Recognition of a Nocardia DUF2493 protein by a helical minibinder

A tryptophan, with its broad indole ring, is the landmark of this site on a DUF2493 domain-containing protein from Nocardia. Nonpolar side chains, arginines and a run of glycines make up much of the remaining surface. The binder has 69 residues. All structures and binding effects described here are inferred by computation, and none has been observed experimentally.

Target sequence: MRRLLVTGSRNWTDRQIIRDALAAAWRHLQPGPIVLVHGAARGADTIAADIWTGGGLPTEPHPAKWDQACGPTCTHRRQRDSRVYHTCAGGIRNQLMVDLGADLVLGFPIGAGWSGTKDCLARARAAGIRDVREHQSGPVGGSR

Starting binder: QIKKLIDRFLKSFKEYKKENGGDSEKLKKIEKMLEEAVELYKKMDNEEDEEKIKASLGEVYFEFLELLD

Predicted complex (target, then binder):
Amino acid sequence: MRRLLVTGSRNWTDRQIIRDALAAAWRHLQPGPIVLVHGAARGADTIAADIWTGGGLPTEPHPAKWDQACGPTCTHRRQRDSRVYHTCAGGIRNQLMVDLGADLVLGFPIGAGWSGTKDCLARARAAGIRDVREHQSGPVGGSR
Amino acid sequence: QIKKLIDRFLKSFKEYKKENGGDSEKLKKIEKMLEEAVELYKKMDNEEDEEKIKASLGEVYFEFLELLD
């Protein structure tokens, strides 16, 4: 079973870029079955998972546990409206996915700044995963 | 299940042809690939056959997705 890891912006909307990247990845990783590994977030993860499952292809979701502190001295607690969450949860989930291994990583970040997507790509590269493909969002005039 | 996936693809192609016509060379190529996968499914005997059908259906799927855009 080959492992295709997808990471990307929660604000990603361009389905065609993801579809093209998934098609290329699927063809590159032939022969044999390929599981799509993703963080189950909205945006790029959801789009990729929808495309993959539409073809009858298997997925492995890894949702972050936003309500869990990383330890008793966690300094990552945040509050937005009435919802409490821990910003360390995304990085913990990203490291888990990388630790499980990937034959290919597809990244779909928005913008040049640091993000959860850039974090996952950096972890993948640090783990020695050689095939890491980063994609930029939409052409001129799109929202960013 | 391979059978359910084949049935879904056949339905999708029928709906596409109803809305867009059926005479493009690309659609004819994709339909031929799907027909070949159906014939392999009818004769499926082992794990190697199953993997060949799945690879064919994956190619059909991504070619069809490209056509929809």

The binder's third helix lies against target Trp26, Arg19, Arg27 and Ile51, while its first helix meets target Gly54, Gly55 and Gly56. Mutations are always in the binder. Each variant is built on and compared with the reference, the best design up to that point.

1. Phe9Val+Tyr61Phe. Phe9, in the first helix, grazes target Gly54 and Gly55. Tyr61, in the third, rests on both glycines and Ile51, and hydrogen-bonds to the Ile51 backbone. The pair likely disfavors complex formation strongly. No reliable complex emerges; losing the tyrosine hydroxyl may matter, as may shrinking residue 9.

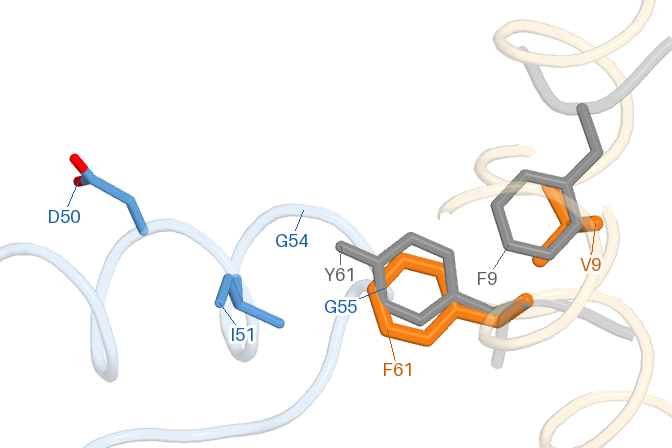
Phe9Val+Tyr61Phe beside target Ile51, Gly54 and Gly55, with old side chains gray, new ones orange and target residues blue. Dashes in these pictures mark polar contacts in a single prediction; some don't hold up in repeat predictions, and the text doesn't count them.

2. Arg8Lys+Tyr61Asn. Arg8, in the first helix, hydrogen-bonds to the backbone of target Gly54, and Tyr61 to that of Ile51. The predicted effect on binding is strongly negative. Lys8 preserves its bond, but Asn61 touches only Gly55, apparently falling short of Ile51 in this setting.

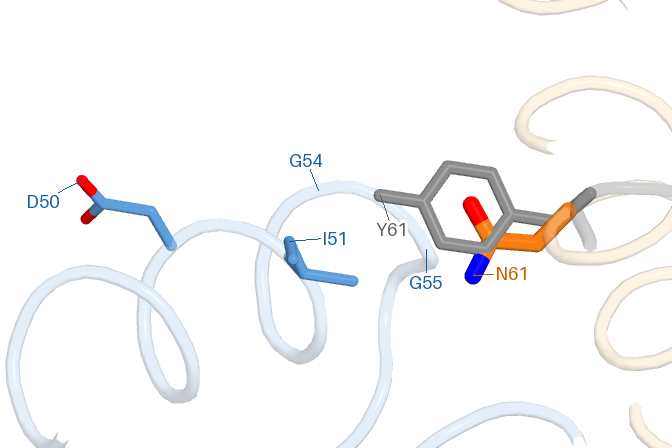
Tyr61Asn near target Ile51, Gly54 and Gly55.

3. Tyr61Asn+Phe62Tyr. Tyr61 covers target Ile51, while neighboring Phe62 nestles among Leu22, Ala23, Trp26, Trp52 and Leu57. Under these mutations, predicted binding is much worse. The binder finds no dependable placement. A hydroxyl may be costly in that nonpolar pocket, although Asn61 confounds the comparison.

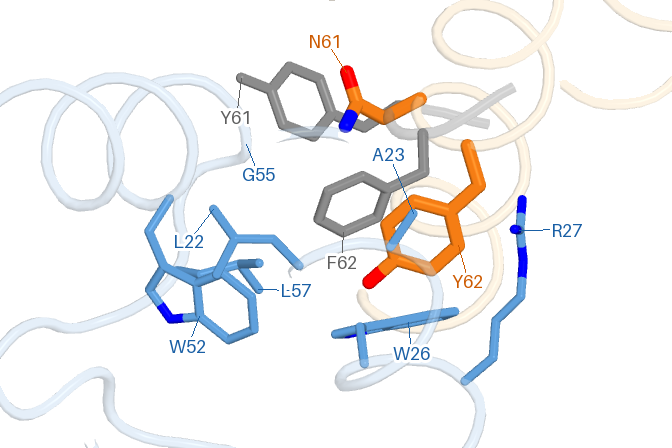
Tyr61Asn+Phe62Tyr, overlaid on the reference pose, near target Ala23, Trp26 and Gly55.

4. Tyr61Glu+Glu63Leu. Tyr61 bonds to the target backbone, and Glu63, also in the third helix, forms a salt bridge with target Arg27. This combination likely weighs heavily against complex formation. Its geometry is unresolved, but a carboxylate cannot donate a hydrogen bond to a backbone carbonyl, and leucine cannot pair with arginine.

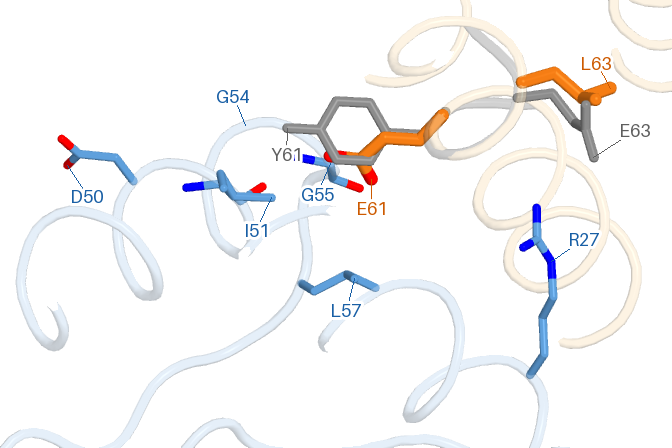
Tyr61Glu+Glu63Leu, overlaid on the reference pose, near target Arg27 and Ile51.

5. Leu5His+Lys54Asp. Leu5, in the first helix, lies on target Gly55 and Gly56; binder Lys54, in the third, brushes Trp26. The computed effect on binding is sharply negative. His5 retains only Gly56, and Asp54 makes no lasting contact. Leucine may fit the flat glycine surface better than a polar ring does.

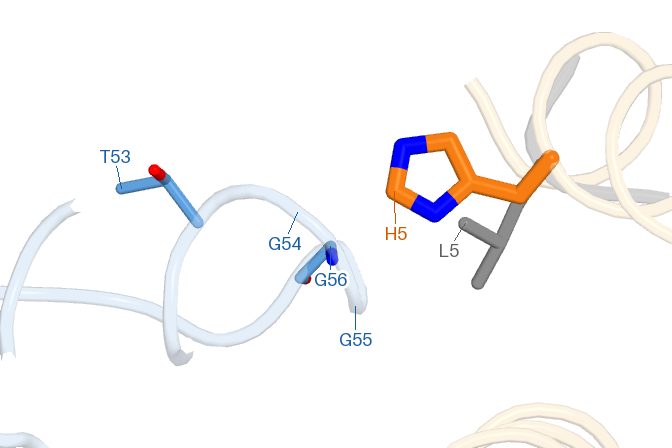
Leu5His beside target Gly55 and Gly56.

6. Glu51Asp+Phe62Met. Binder Glu51, in the third helix, skims target Pro33, and Phe62 fills the pocket by Trp26. With both replaced, modelled binding is far worse. Asp51 is disengaged, Met62 reaches just Ala23 and Trp26, and binder Leu65 loses its backbone hydrogen bond to target Arg19. A flexible chain probably fills the pocket less well than a ring.

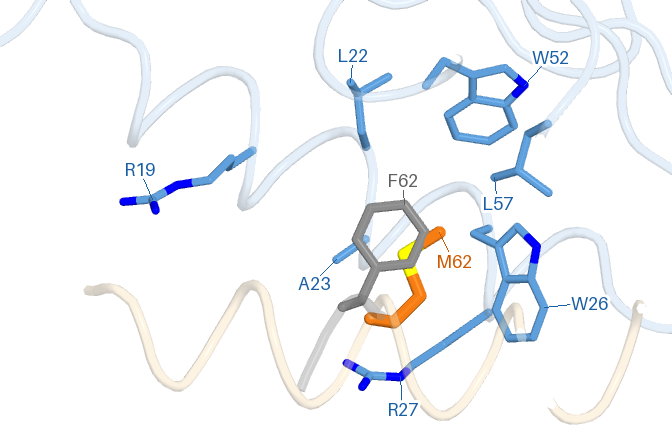
Phe62Met among target Leu22, Ala23, Trp26, Trp52 and Leu57.

7. Phe62Leu+Glu66Ala. Phe62 occupies the nonpolar pocket, and Glu66, a helical turn later, lightly touches target Arg19. These mutations likely disfavor complex formation by a wide margin. No convincing arrangement results, suggesting that hydrophobicity alone may not suffice at position 62.

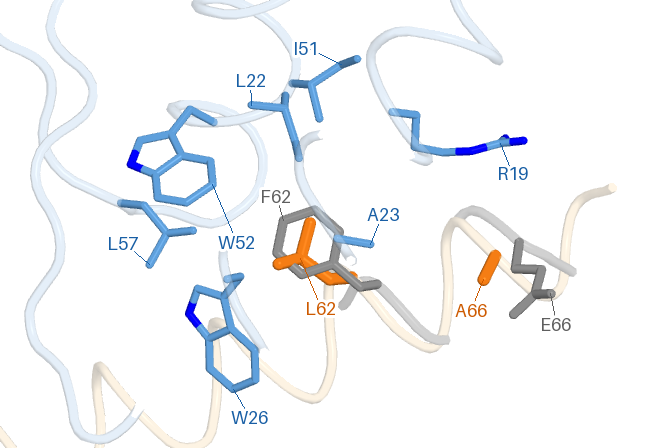
Phe62Leu+Glu66Ala near target Arg19, Ala23 and Trp26.

8. Glu59Asp+Tyr61Phe. Glu59, in the third helix, leans on target Trp26, while Tyr61 bonds to Ile51. The expected effect on binding is strongly negative. The placement is uncertain, as in variant 1, which also lacks the hydroxyl; the shorter Asp59 may additionally cover less of the indole.

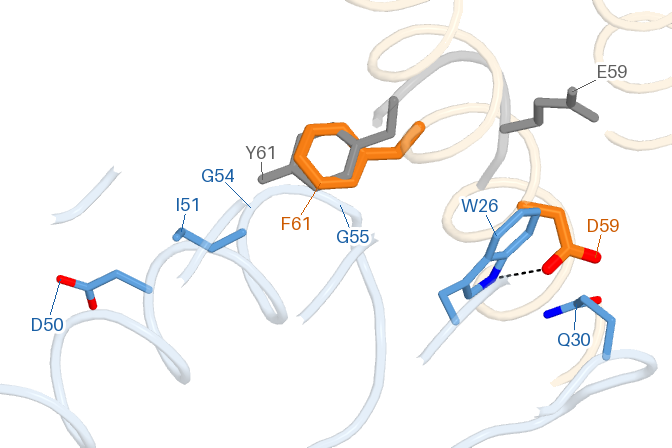
Glu59Asp+Tyr61Phe near target Trp26, Ile51 and Gly55.

9. Ala55Asp+Tyr61Gln. Binder Ala55, in the third helix, sits at the edge of target Trp26 and Gln30, and Tyr61 spans Ile51, Gly54 and Gly55. Under this pair, predicted binding is much poorer. There is no trustworthy complex to inspect. Glutamine can donate hydrogen bonds, so its geometry, or the new charge near Trp26, may be responsible.

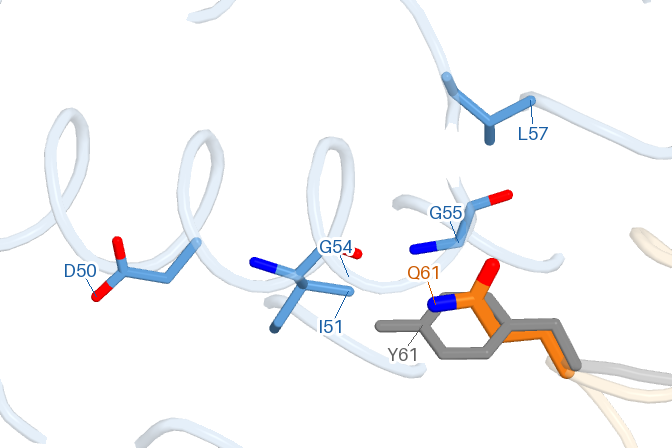
Tyr61Gln, overlaid on the reference pose, near target Ile51, Gly54 and Gly55.

10. Gly58Val+Glu66Ala. Binder Gly58, in the third helix, scarcely meets target Trp26, and Glu66 scarcely meets Arg19. The pair likely favors complex formation and becomes the reference. Val58 presses against Trp26 and Leu57, while Ala66 remains marginal. Binder Ala55 gains packing with Trp26, and Arg8 with Gly54, although Leu5 leaves Gly56 and Phe62 leaves Leu57. Valine plausibly fills a gap, but alanine's share cannot be separated.

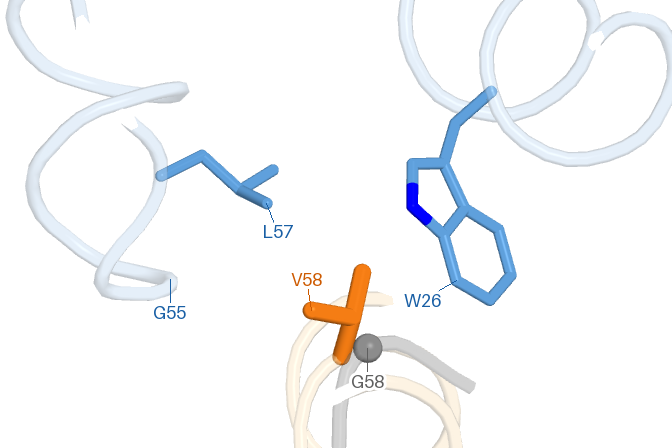
Gly58Val beside target Trp26, Gly55 and Leu57.

11. Arg8Lys+Tyr61Asn, now alongside Val58 and Ala66. Arg8 packs against and bonds to target Gly54, and Tyr61 bonds to Ile51. The predicted effect on binding is positive, and this variant becomes the reference. Lys8 keeps the Gly54 bond. Asn61 now bonds to the Ile51 backbone and touches Gly54 and Gly55, while binder Phe62 and Leu65 close onto Ile51. The contrast with variant 2 suggests that the new background seats the helix within an asparagine's reach.

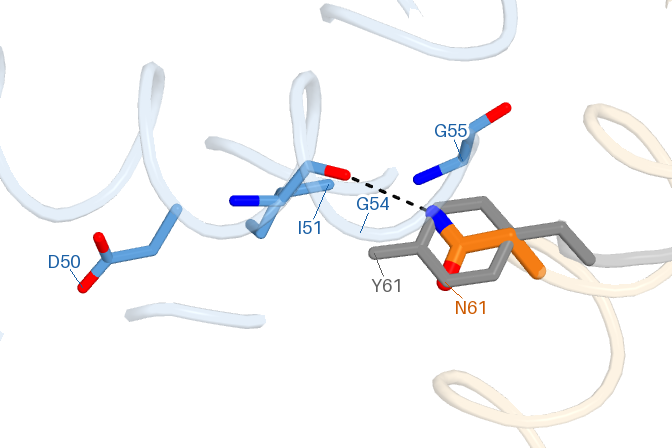
Tyr61Asn beside target Ile51, Gly54 and Gly55.

12. Glu59Gln+Asp69Thr. Glu59 now both rests on target Trp26 and pairs with Arg27. Asp69, at the binder's C-terminus, touches Gln16 and pairs with Arg19. Under these mutations, modelled binding is worse. Gln59 stays on Trp26 and Thr69 grazes Gln16, but both salt bridges disappear, along with that of binder Glu63 and the Leu5 contact with Gly55. Reduced charge complementarity is a likely cause.

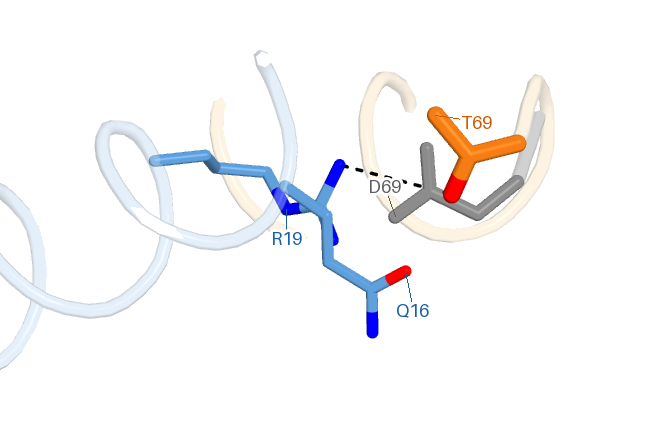
Asp69Thr near target Gln16 and Arg19.

13. Glu59Val+Asn61Ile. Glu59 engages target Trp26 and Arg27, and Asn61 bonds to the Ile51 backbone. The change likely disfavors complex formation severely. No clear binding mode remains, perhaps because neither branched hydrocarbon can supply the polar interaction it replaces.

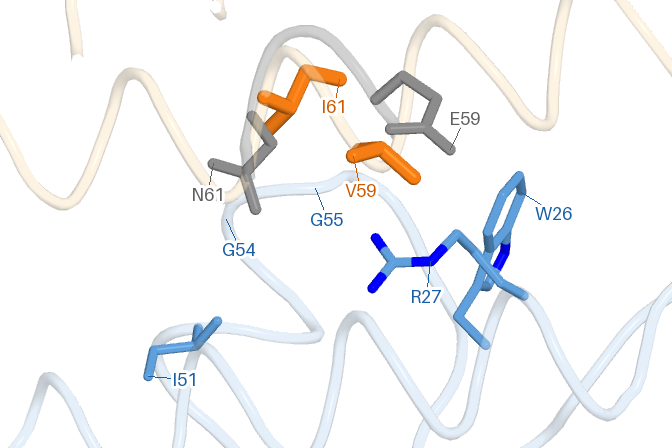
Glu59Val+Asn61Ile near target Trp26, Arg27 and Ile51.

14. Leu65Phe+Ala66Glu. Both original residues, late in the third helix, lie against target Arg19, and Leu65 also meets Ile51. The computed effect on binding is strongly negative. Phe65 adds Arg15 to its contacts, and Glu66 and Phe62 form new bonds to Arg19, yet binder Glu63 and Asp69 lose their salt bridges. The bulkier pair may gain local contacts by displacing others.

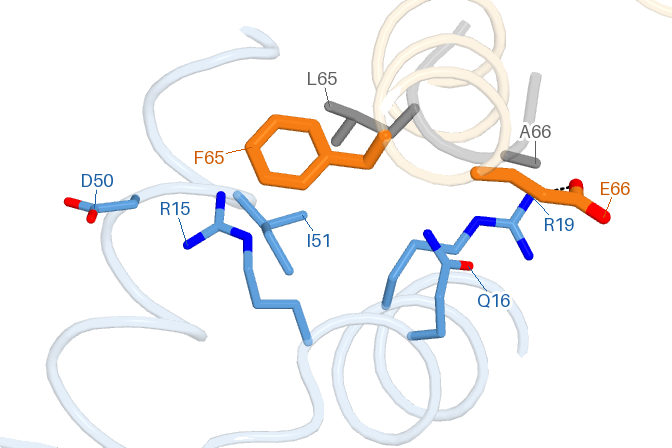
Leu65Phe+Ala66Glu near target Arg15, Arg19 and Ile51.

15. Val58Ser+Ala66Asp. Val58 sits between target Trp26 and Leu57, and Ala66 against Arg19. With these substitutions, predicted binding is far worse. The complex is poorly defined. Serine presumably leaves the nonpolar gap underfilled, and aspartate may destabilize the helix.

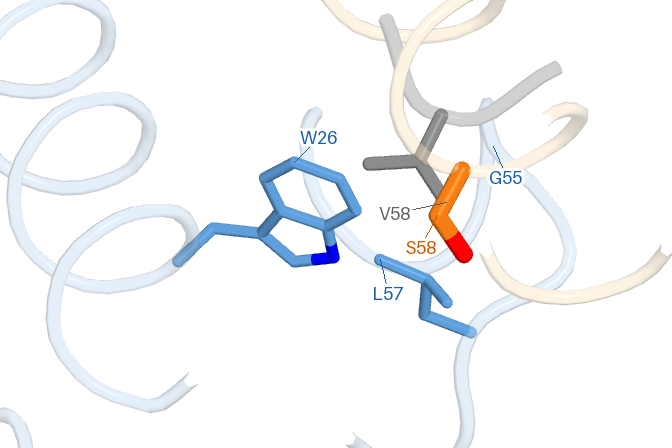
Val58Ser beside target Trp26 and Leu57.

16. Phe9Gln+Asp69Pro. Phe9 brushes target Gly54, while Asp69 engages Gln16 and Arg19. The pair likely hinders complex formation greatly. Gln9 makes no stable contact, and Pro69 gives up the salt bridge. Binder Lys8 loses its Gly54 bond, Asn61 its Gly54 contact and Phe62 its Ile51 contact, hinting that Phe9 helps position its neighbors.

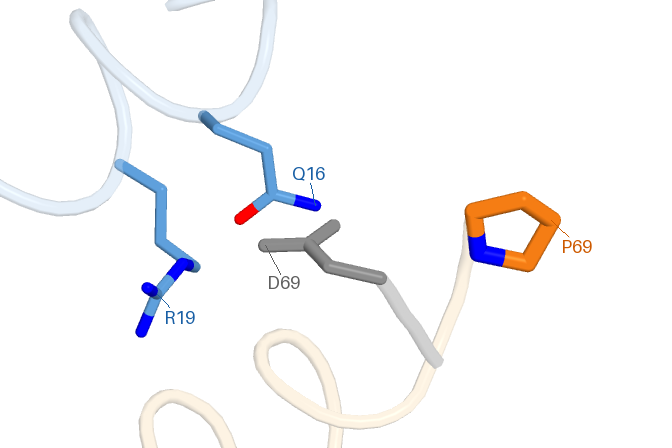
Asp69Pro near target Gln16 and Arg19.

17. Leu5Ile+Val58Ile. Leu5 rests on target Gly55, and Val58 on Trp26 and Leu57. The expected effect on binding is markedly negative. Ile58 keeps both partners, but Ile5 disengages, and the hydrogen bonds from binder Lys8 and Asn61 to the target backbone vanish. Either altered shape could hold the binder away from the glycines.

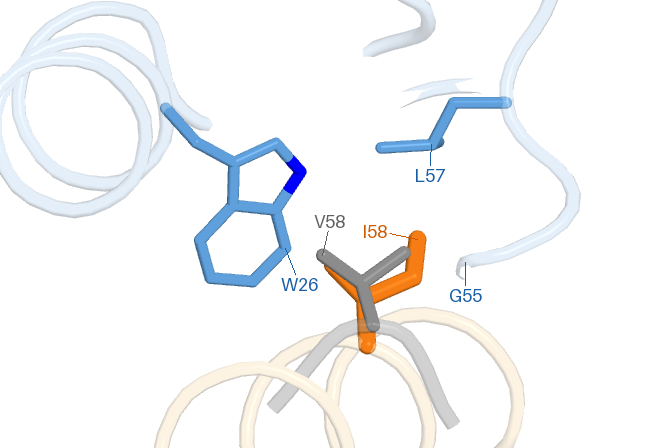
Val58Ile beside target Trp26, Gly55 and Leu57.

18. Lys8Ala+Phe62Asn. Lys8 bonds to target Gly54, and Phe62 contacts Leu22, Ala23, Trp26 and Ile51. Under this pair, modelled binding is much worse. No credible complex forms, consistent with removing a hydrogen-bond donor while putting a small amide in a nonpolar pocket.

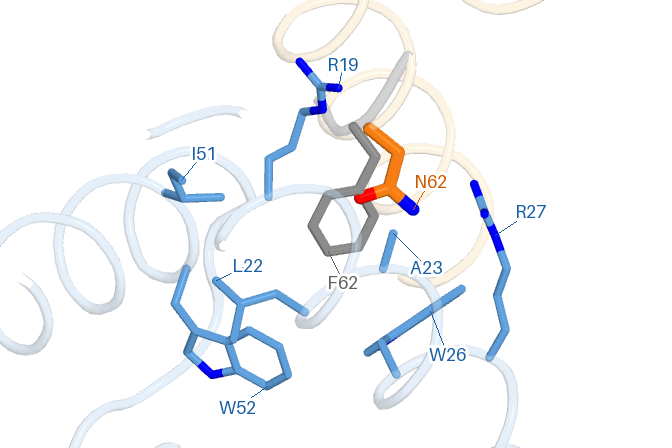
Phe62Asn, overlaid on the reference pose, among target Leu22, Ala23, Trp26 and Ile51.

19. Leu10Gln+Leu65Asp. Leu10, in the first helix, has no persistent target contact; Leu65 lies against target Arg19 and Ile51. The pair likely favors complex formation and becomes the reference. Gln10 stays out of the interface, while Asp65 forms salt bridges with both Arg15 and Arg19. Binder Asp69 trades its packing on Gln16 for packing on those arginines, and Glu63 releases Arg27. The added charge pairing probably explains the gain, although Gln10 may contribute indirectly.

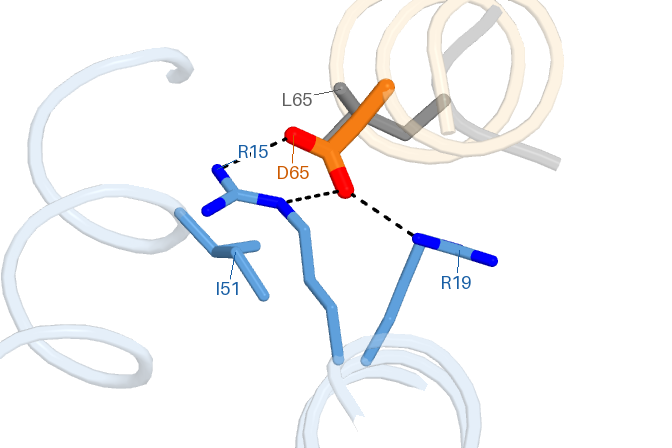
Leu65Asp near target Arg15, Arg19 and Ile51.

The best design is variant 19, carrying Arg8Lys+Leu10Gln+Gly58Val+Tyr61Asn+Leu65Asp+Glu66Ala. Its interface is modelled with confidence, and its predicted binding is far better than that of the starting binder.

Final binder: QIKKLIDKFQKSFKEYKKENGGDSEKLKKIEKMLEEAVELYKKMDNEEDEEKIKASLVEVNFEFDALLD

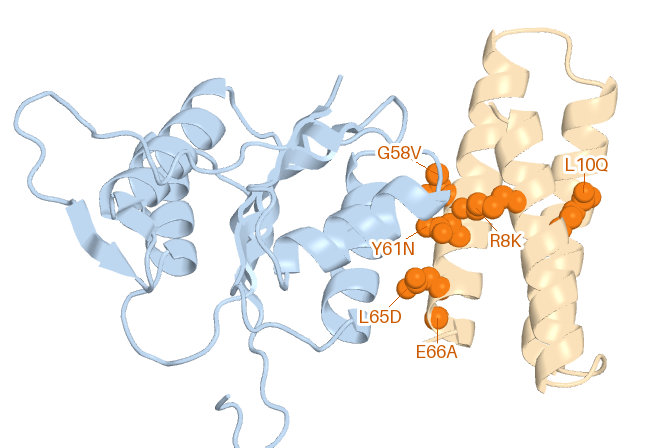
The whole final complex, with the target pale blue, the binder pale orange and side chains that differ from the start as orange spheres.

Because mutations come in pairs, preferences at single positions remain inferences. Around target Trp26, the predictions favor closely fitted nonpolar side chains: phenylalanine at binder position 62, valine at 58 and alanine at 55. Every variant replacing Phe62 fares much worse, as do those with serine or isoleucine at 58.

Along target Ile51, Gly54 and Gly55, they favor hydrogen-bond donors that reach the backbone: lysine or arginine at binder position 8, and tyrosine or asparagine at 61, the latter only alongside Val58 and Ala66. Leu5 and Phe9 are best retained, and nonpolar or acidic residues at 61 avoided.

At the target's arginines, they favor well-placed acids: binder Glu59 for Arg27, Asp65 for Arg15 and Arg19, and Asp69 for Arg19, while the Glu63 salt bridge appears dispensable. Charge alone seems insufficient, since the favored designs have a small alanine at 66, and variants returning an acid there are predicted to bind much worse.